The target is a DUF3077 domain-containing protein from Mesorhizobium sp. Root552.

Target sequence: MSPFASKDYLGEPIIINKGHQLCALLKVCERTLRALDNVGAGPYRDSVESALCNTMELAEDLAADLLSALETVQPREGAKS

Starting minibinder sequence: SRSARSIRSLLRRLSRVLARIIERSDFDRDSLRSRGERLDEAADDPRKLLQAAMEILGSGGLPPSRARAVKVAFEALL

Computed backbone of the complex, before any changes:
Amino acid sequence: MSPFASKDYLGEPIIINKGHQLCALLKVCERTLRALDNVGAGPYRDSVESALCNTMELAEDLAADLLSALETVQPREGAKS
Amino acid sequence: SRSARSIRSLLRRLSRVLARIIERSDFDRDSLRSRGERLDEAADDPRKLLQAAMEILGSGGLPPSRARAVKVAFEALL
Repeated sequence: MSPFASKDYLGEPIIINKGHQLCALLKVCERTLRALDNVGAGPYRDSVESALCNTMELAEDLAADLLSALETVQPREGAKS
Repeated sequence: SRSARSIRSLLRRLSRVLARIIERSDFDRDSLRSRGERLDEAADDPRKLLQAAMEILGSGGLPPSRARAVKVAFEALL
């Protein structure tokens, strides 16, 4: 049930921080995509799109790290190492 | 542009991944949900959203080059 076992006093494990970071990145990207509809073609729009791509790469990295951490702590199909 | 479509598609996929992480992670689901709601409230105010996001990213030790990329993307909100 709890993939991280009971916490003694860890407070905020690294996986919690990555979850918050992923959530923040997705919100920023979603808001920026909405705003981008009002930005015409040009160097500014190109710069924003490039920054969005880089930000989404960071989001992918965070998601991969989170999924890997969940698999390591408590695998669903038994003791998968 | 086509970059925006690609980013939107990836955003949908990663949002589903986040939802699954929350479902599988039983340890602090309320904290992840609560902070998501704070970001949703801030999303109506671009300056508040930037502040909240940068605080969260900074607490995780985000490299400065990545932080700058987020800031540049956020500036389109202004």

Every structure and change in binding described here is predicted by computation, and none is measured.

## Variant 1

When it comes to Ile56Val + Arg66Leu + Leu77Asp, predicted binding to the target gets far worse. In the starting binder, Ile56 rests against target His20 and Ala24, Arg66 forms a salt bridge with target Asp61, and Leu77 meets target Thr32. Removing that bridge or putting a charge into a nonpolar contact could be costly, but the variant has no reliable bound structure to inspect. The starting design remains the parent sequence, on which the next edits are made.

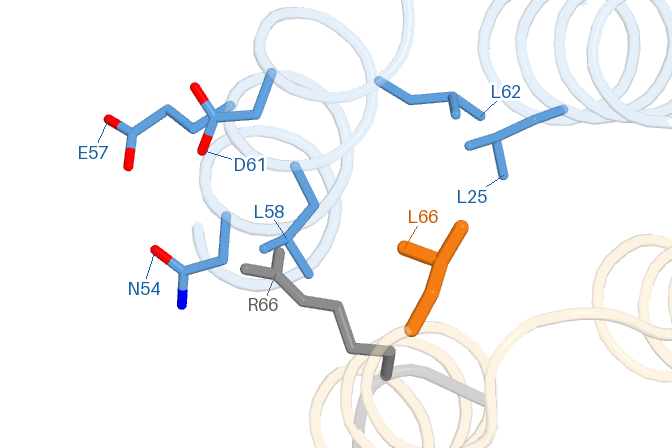
Arg66Leu beside target Leu58 and Asp61, with the old side chain in gray, the new one in orange and target residues in blue. Here and below, any dashes link polar atoms that lie close in one sampled model; the description keeps to bonds found in a majority of the models.

## Variant 2

The Ile7Leu + Arg35Tyr change seems to hurt predicted binding badly. Binder Ile7 on helix 1 normally sits among target Leu33, Leu52 and Cys53, while binder Arg35 on helix 2 lies against target His20. One edit moves a side-chain branch and the other trades a charge for an aromatic ring. With no credible complex, the cause stays open, and the pair is dropped.

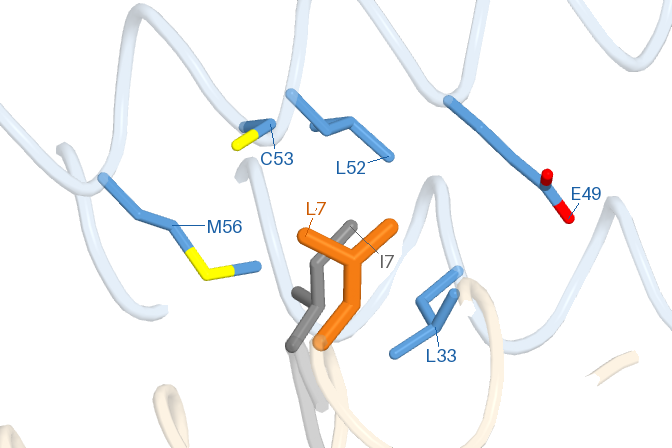
Ile7Leu near target Leu33, Leu52 and Cys53.

## Variant 3

For Leu10Met + Ser31Arg + Ser59Arg + Leu62Ile, the computed consequence for complex formation is a gain. Binder Met10 keeps target Met56 but lets go of target Glu60. Binder Arg31 now reaches target Ile16, and Ile62 in the binder's loop adds target Gln21 to its contact with target Leu58. Binder Arg59 only grazes the surface.

Broader packing may explain the gain, as may binder Arg20 and Arg24 no longer lying near the like-charged target Arg76. All four edits enter the parent sequence.

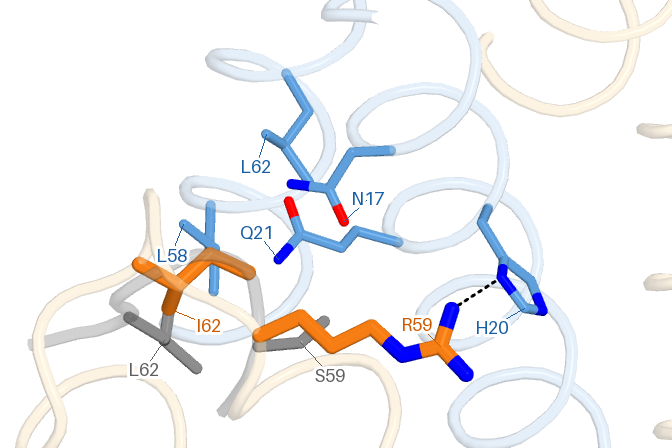
Leu62Ile and Ser59Arg with target Asn17, His20, Gln21 and Leu58.

## Variant 4

Binding-wise, the Ala53Ser + Leu57Ala variant is predicted to be severely impaired. On binder helix 3, Ala53 only skims the target, but Leu57 presses against target Gln21 and Leu25. Losing that leucine's hydrophobic bulk is a plausible cause, although the polar serine may contribute. No dependable complex emerges, and neither edit is kept.

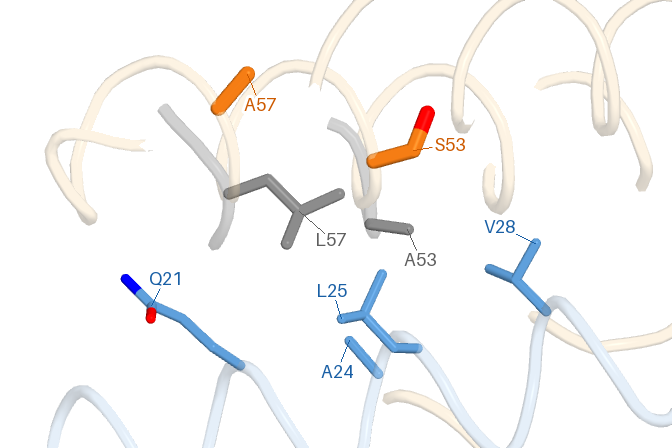
Leu57Ala and Ala53Ser opposite target Gln21, Ala24, Leu25 and Val28.

## Variant 5

It would seem that Pro46Ala + Ala76Gln leaves predicted affinity far lower. Binder Pro46 brushes target Arg31, and the backbone of binder Ala76 hydrogen-bonds to target Tyr44. These modest contacts do not explain why the variant cannot be placed with confidence. The parent sequence stands.

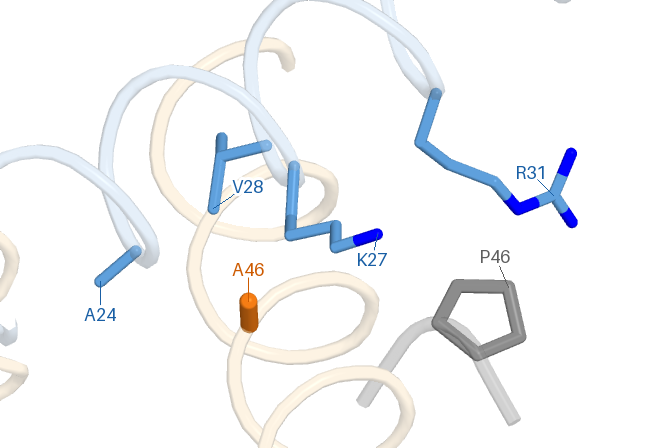
Pro46Ala near target Lys27 and Arg31, with the variant overlaid on the earlier design's pose.

## Variant 6

The Met10Leu + Leu39Trp + Phe74Tyr variant shows much poorer modelled binding and is discarded. Binder position 10 simply reverts to leucine. The other edits enlarge binder Leu39, which fits against target Cys23, Ala24 and Lys27, and add a hydroxyl to binder Phe74, beside target Val28. Crowding or a buried polar group could be responsible, but there is no trustworthy structure to check.

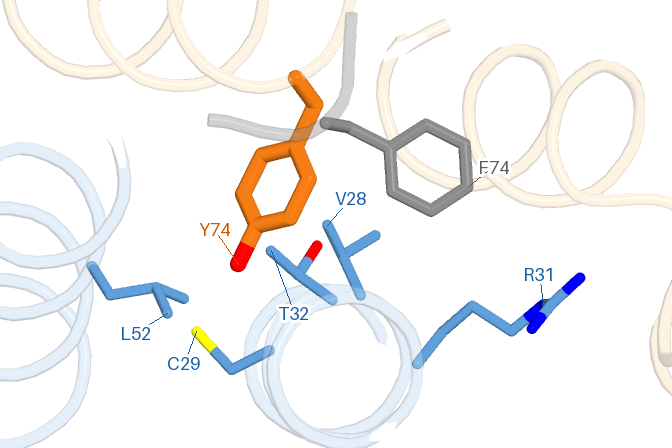
Phe74Tyr near target Val28 and Thr32, with the variant overlaid on the earlier design's pose.

## Variant 7

Now, when it comes to Arg24Ser + Ala73Val, predicted binding gets better. On binder helix 4, Val73 retains alanine's contacts with target Ala51 and Leu52 and adds packing and a backbone hydrogen bond with target Thr32. Binder Ser24 largely gives up arginine's contact with target Leu70. A slightly larger nonpolar side chain filling spare room is an appealing explanation, though the edits are not tested apart. Both are carried forward.

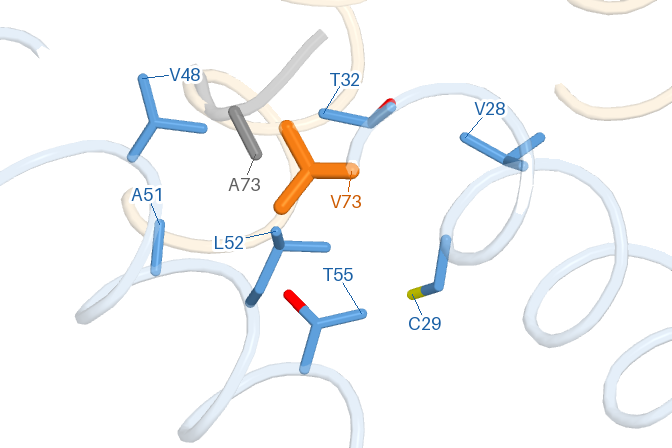
Ala73Val among target Thr32, Ala51 and Leu52.

## Variant 8

The Ile7Leu + Met10Gln change seems to do little to predicted binding. Binder Leu7 meets target Leu33, Leu52 and Cys53 just as isoleucine does. Binder Gln10 stays on target Met56 and replaces packing against target Glu60 with a hydrogen bond. These look like even trades, and the parent sequence is retained.

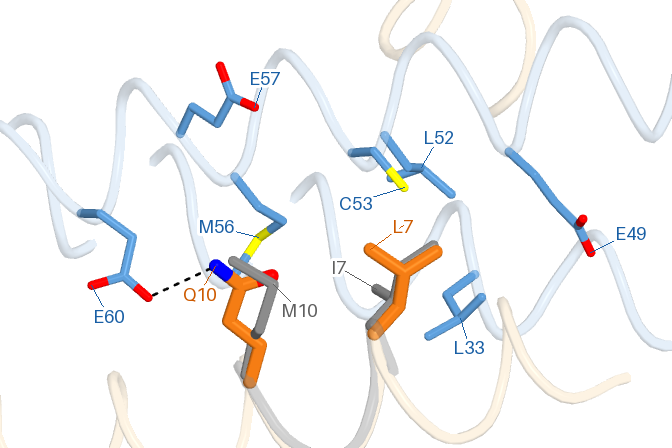
Ile7Leu and Met10Gln with target Leu33, Leu52, Cys53, Met56 and Glu60.

## Variant 9

Arg35Lys + Asp40Thr makes essentially no difference to computed complex formation. Binder Lys35 still leans on target His20, while binder Thr40 offers target Lys27 a hydrogen bond in place of a salt bridge. A neutral polar partner may therefore be enough there. Neither edit is adopted.

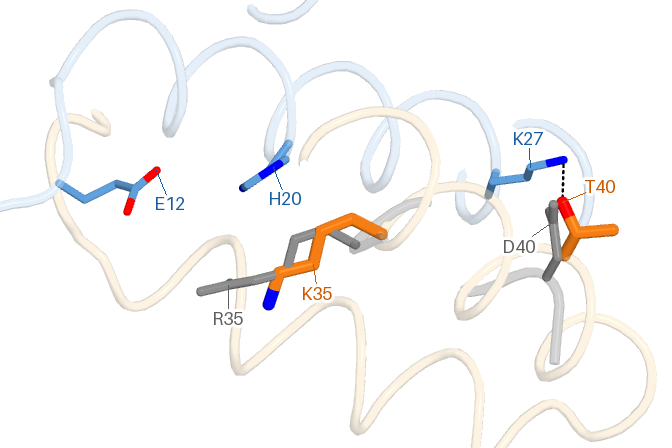
Arg35Lys and Asp40Thr beside target His20 and Lys27.

## Variant 10

Binding-wise, the Arg35Tyr + Ala43Glu variant is predicted to be improved. Where binder Arg35 meets only target His20, tyrosine spreads across target Ile16, Gly19, His20 and Cys23 and hydrogen-bonds to the backbone of that Ile16. Binder Glu43 preserves a backbone hydrogen bond to target Arg31.

A flat ring may suit a helix face left open by small residues. Yet the same tyrosine is part of the steep loss in variant 2, so any benefit appears to depend on the surrounding sequence. Both edits join the parent sequence.

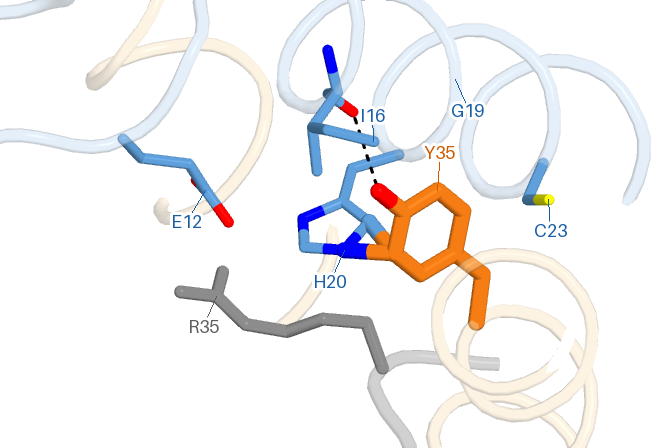
Arg35Tyr with target Ile16, Gly19, His20 and Cys23.

## Variant 11

It would seem that Arg2Pro + Phe27Gly + Ile56Ala leaves predicted affinity higher. Binder position 2 has no lasting target contact before or after, and the loop glycine gives up phenylalanine's contacts with target Phe4, Leu70 and Val73. Binder Ala56 loses target Ala24 but stays on target His20 and Gln21, and the backbones of binder Ala56 and Gly60 now hydrogen-bond to that glutamine.

The smaller side chain may let the backbone settle closer, though the contacts do not show which edit matters. All three are carried forward.

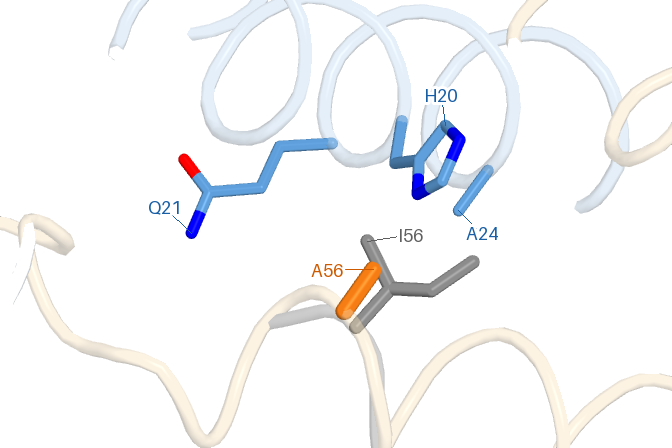
Ile56Ala near target His20, Gln21 and Ala24.

## Variant 12

The Glu43Ala + Ala56Gly + Pro63Ala + Val73Ile variant shows poorer predicted binding. The binder loses Glu43's salt bridges to target Lys27 and Arg34, most of Ala56's hold on target His20 and Gln21, and Pro63's contact with target Leu58. Binder Ile73 packs much as valine does but lacks the backbone hydrogen bond to target Thr32. These losses probably add up, and the edits are set aside.

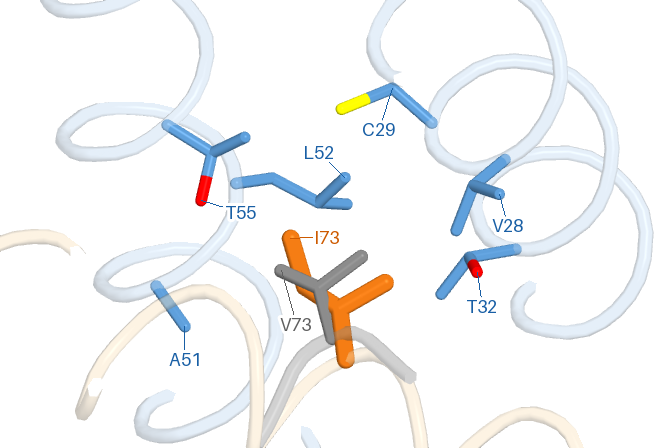
Val73Ile among target Thr32, Ala51 and Leu52.

## Variant 13

When it comes to Ile7Leu + Leu18Ala + Phe74Ala, modelled binding stays about where it is. Binder Leu7 adds target Met56, binder Ala18 keeps target Leu22 but loses target Cys23 and Leu26, and binder Ala74 scarcely reaches target Val28. Either the two large side chains are dispensable or new packing along binder helix 1 compensates. The parent sequence is unchanged.

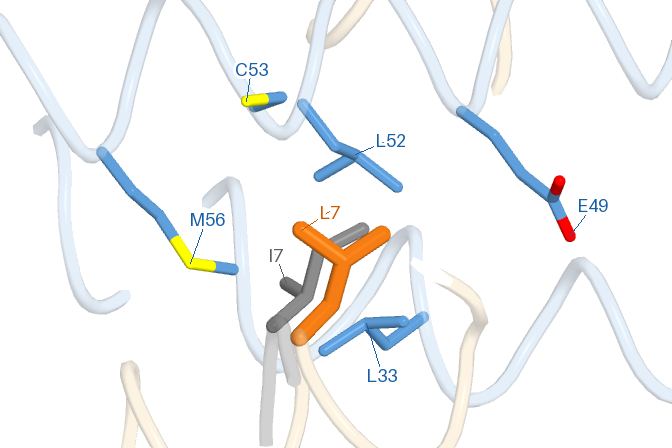
Ile7Leu with target Leu33, Glu49, Leu52, Cys53 and Met56.

## Variant 14

The Leu39Thr + Arg66Leu + Ala69Met change seems to hurt computed binding greatly. Binder Arg66 hydrogen-bonds to target Asn54 and forms salt bridges with target Glu57 and Asp61, whereas leucine retains only the packing against target Leu58. Binder Thr39 also loses target Cys23 and Ala24, and binder Met69 loses target Ala51. Leaving an acidic patch without its positive partner is probably part of the cost. None of the edits is kept.

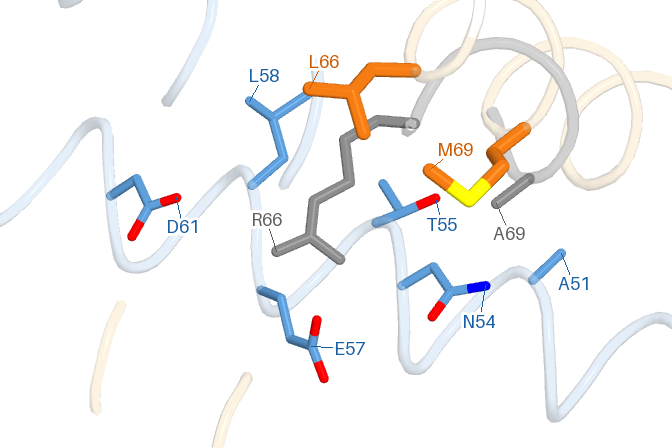
Arg66Leu and Ala69Met facing target Ala51, Asn54, Glu57, Leu58 and Asp61.

## Variant 15

For Val17Ile + Ala19Ser + Gly58Ala + Arg66Gln, the predicted consequence for complex formation is a loss. Binder Ile17 stays on target Leu67, and binder positions 19 and 58 make little or no contact. Binder Gln66, although polar, keeps only target Leu58, just as leucine does. This again suggests that arginine's charge and reach matter, although no variant isolates it. The parent sequence stays.

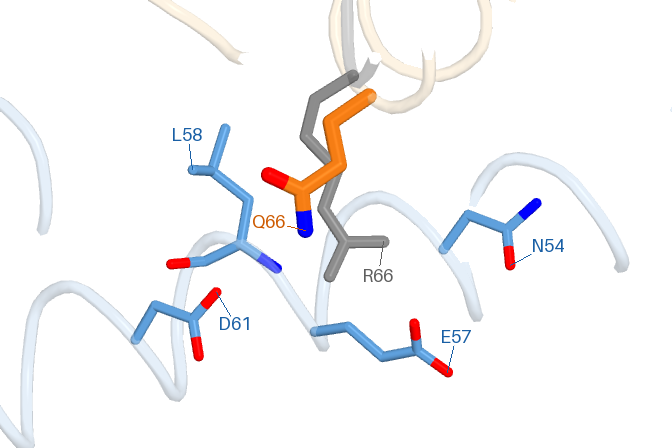
Arg66Gln facing target Asn54, Glu57, Leu58 and Asp61.

## Variant 16

Binding-wise, Leu11Glu + Arg31Met + Leu32Glu + Leu77Phe is expected to leave the design heavily impaired. Charges replace binder Leu11, nestled among target Leu26, Cys29, Glu30 and Met56, and binder Leu32, against target Ile16 and Gly19. Methionine cannot maintain binder Arg31's salt bridge to target Glu12, and binder position 77 grows beside target Arg31. Burying acidic groups is a likely penalty, but no convincing complex is available to confirm it. The variant is discarded.

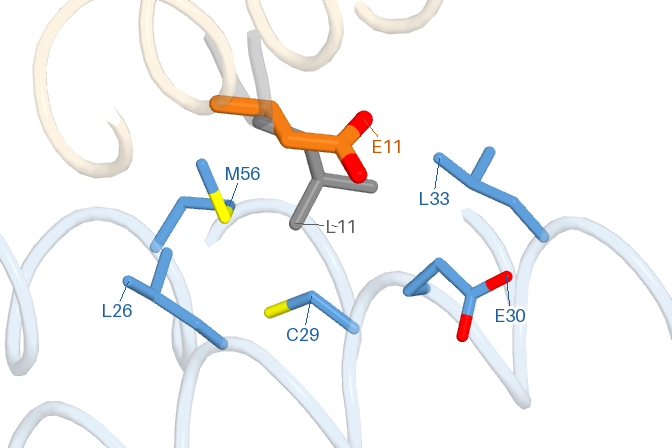
Leu11Glu among target Leu26, Cys29, Glu30 and Met56.

## Variant 17

It would seem that Ala4Arg + Val70Ala leaves computed affinity lower. Binder Arg4 gains salt bridges to target Asp37 and Glu49, but it also approaches the positive target Arg45, and binder Ser1 and Ser3 lose their hold on target Glu49. Binder position 70 touches the target only lightly either way. Repulsion and displaced contacts may outweigh the new bridges, and the edits are not retained.

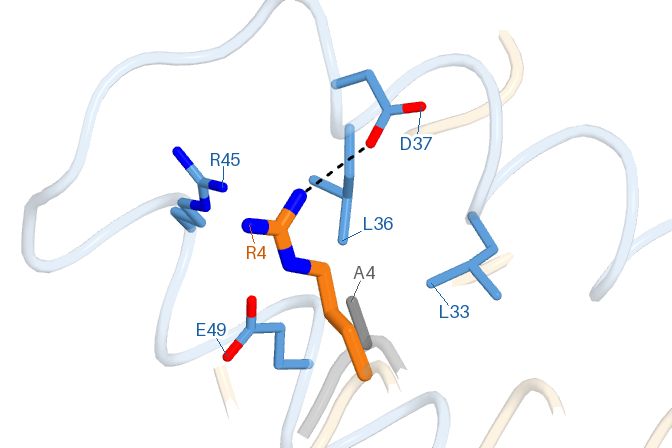
Ala4Arg near target Asp37, Arg45 and Glu49.

## Variant 18

The Ser1Pro + Val73Tyr variant shows far poorer predicted binding. Binder Pro1 loses serine's hydrogen bond to target Glu49. Binder Tyr73 leaves target Thr32 and Leu52 and lies against target Ala51 and Asn54, while contacts shift along binder helix 1. The ring is probably too large for the space valine occupies. Both edits are dropped.

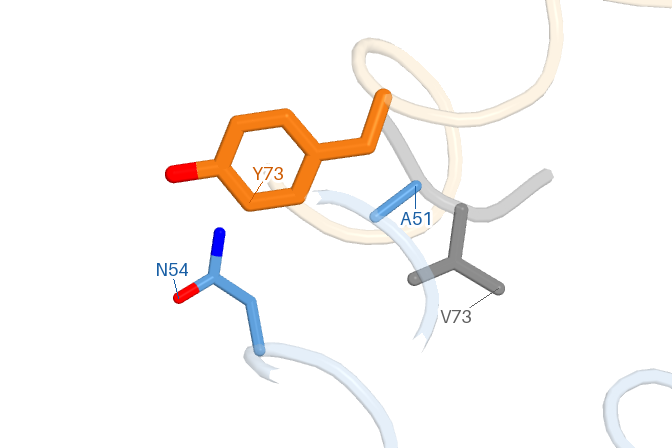
Val73Tyr near target Ala51 and Asn54, with the old binder overlaid on the new pose.

## Variant 19

Now, with Asp28Ala + Ala53Val, predicted binding stays roughly the same. Binder Ala28 gives up most of aspartate's contact with target Ile15 and Ile16, while binder Val53 turns a glancing touch on target Ala24 into firmer packing. The effects may cancel or both be small, and the parent sequence is retained.

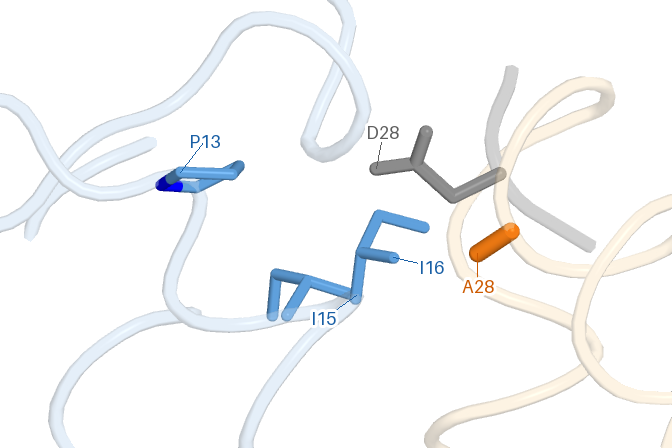
Asp28Ala beside target Pro13, Ile15 and Ile16.

## The resulting design

The best design overall is variant 11, which is predicted to bind far better than the start. It carries Arg2Pro + Leu10Met + Arg24Ser + Phe27Gly + Ser31Arg + Arg35Tyr + Ala43Glu + Ile56Ala + Ser59Arg + Leu62Ile + Ala73Val.

Final sequence: SPSARSIRSMLRRLSRVLARIIESSDGDRDRLRSYGERLDEAEDDPRKLLQAAMEALGRGGIPPSRARAVKVVFEALL

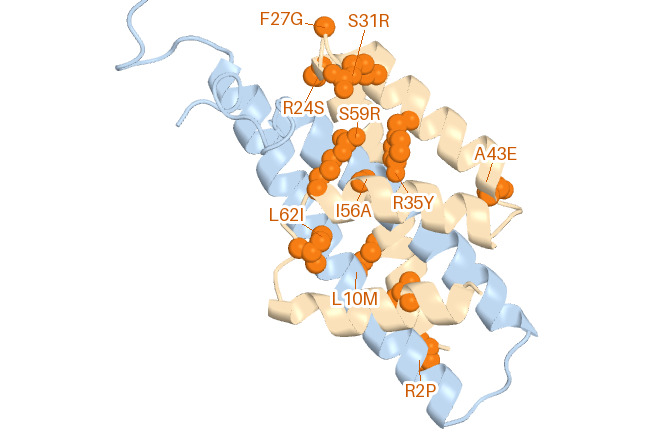
The whole final complex, with the target in pale blue, the binder in pale orange and side chains that differ from the start as orange spheres.

## What the predictions favor

Because the edits come in groups, preferences at single positions remain inferences. The predictions favor a nonpolar face on binder helix 1, with Ile7, Leu11, Leu14 and Ile21 covering a stretch that includes target Leu33, Leu26, Met56 and Leu67. They also favor keeping binder Leu39 against target Cys23 and Ala24, and binder Leu57 against target Gln21 and Leu25.

Side-chain size appears to need matching to each site. The favored binder has tyrosine at 35 over target His20 and Cys23, alanine at 56 beside target Gln21, and valine at 73 between target Thr32, Ala51 and Leu52. Around this packing it offers complementary charges: binder Arg66 for target Glu57 and Asp61, binder Glu43 for target Lys27 and Arg34, and binder Arg31 for target Glu12.

On the binder, the predictions argue against replacing Arg66, putting acids at 11 and 32, shortening Leu57, or placing large rings at 39 and 73. They also counsel caution with a new salt bridge when, as at binder position 4, it brings a like charge close and comes at the expense of existing contacts.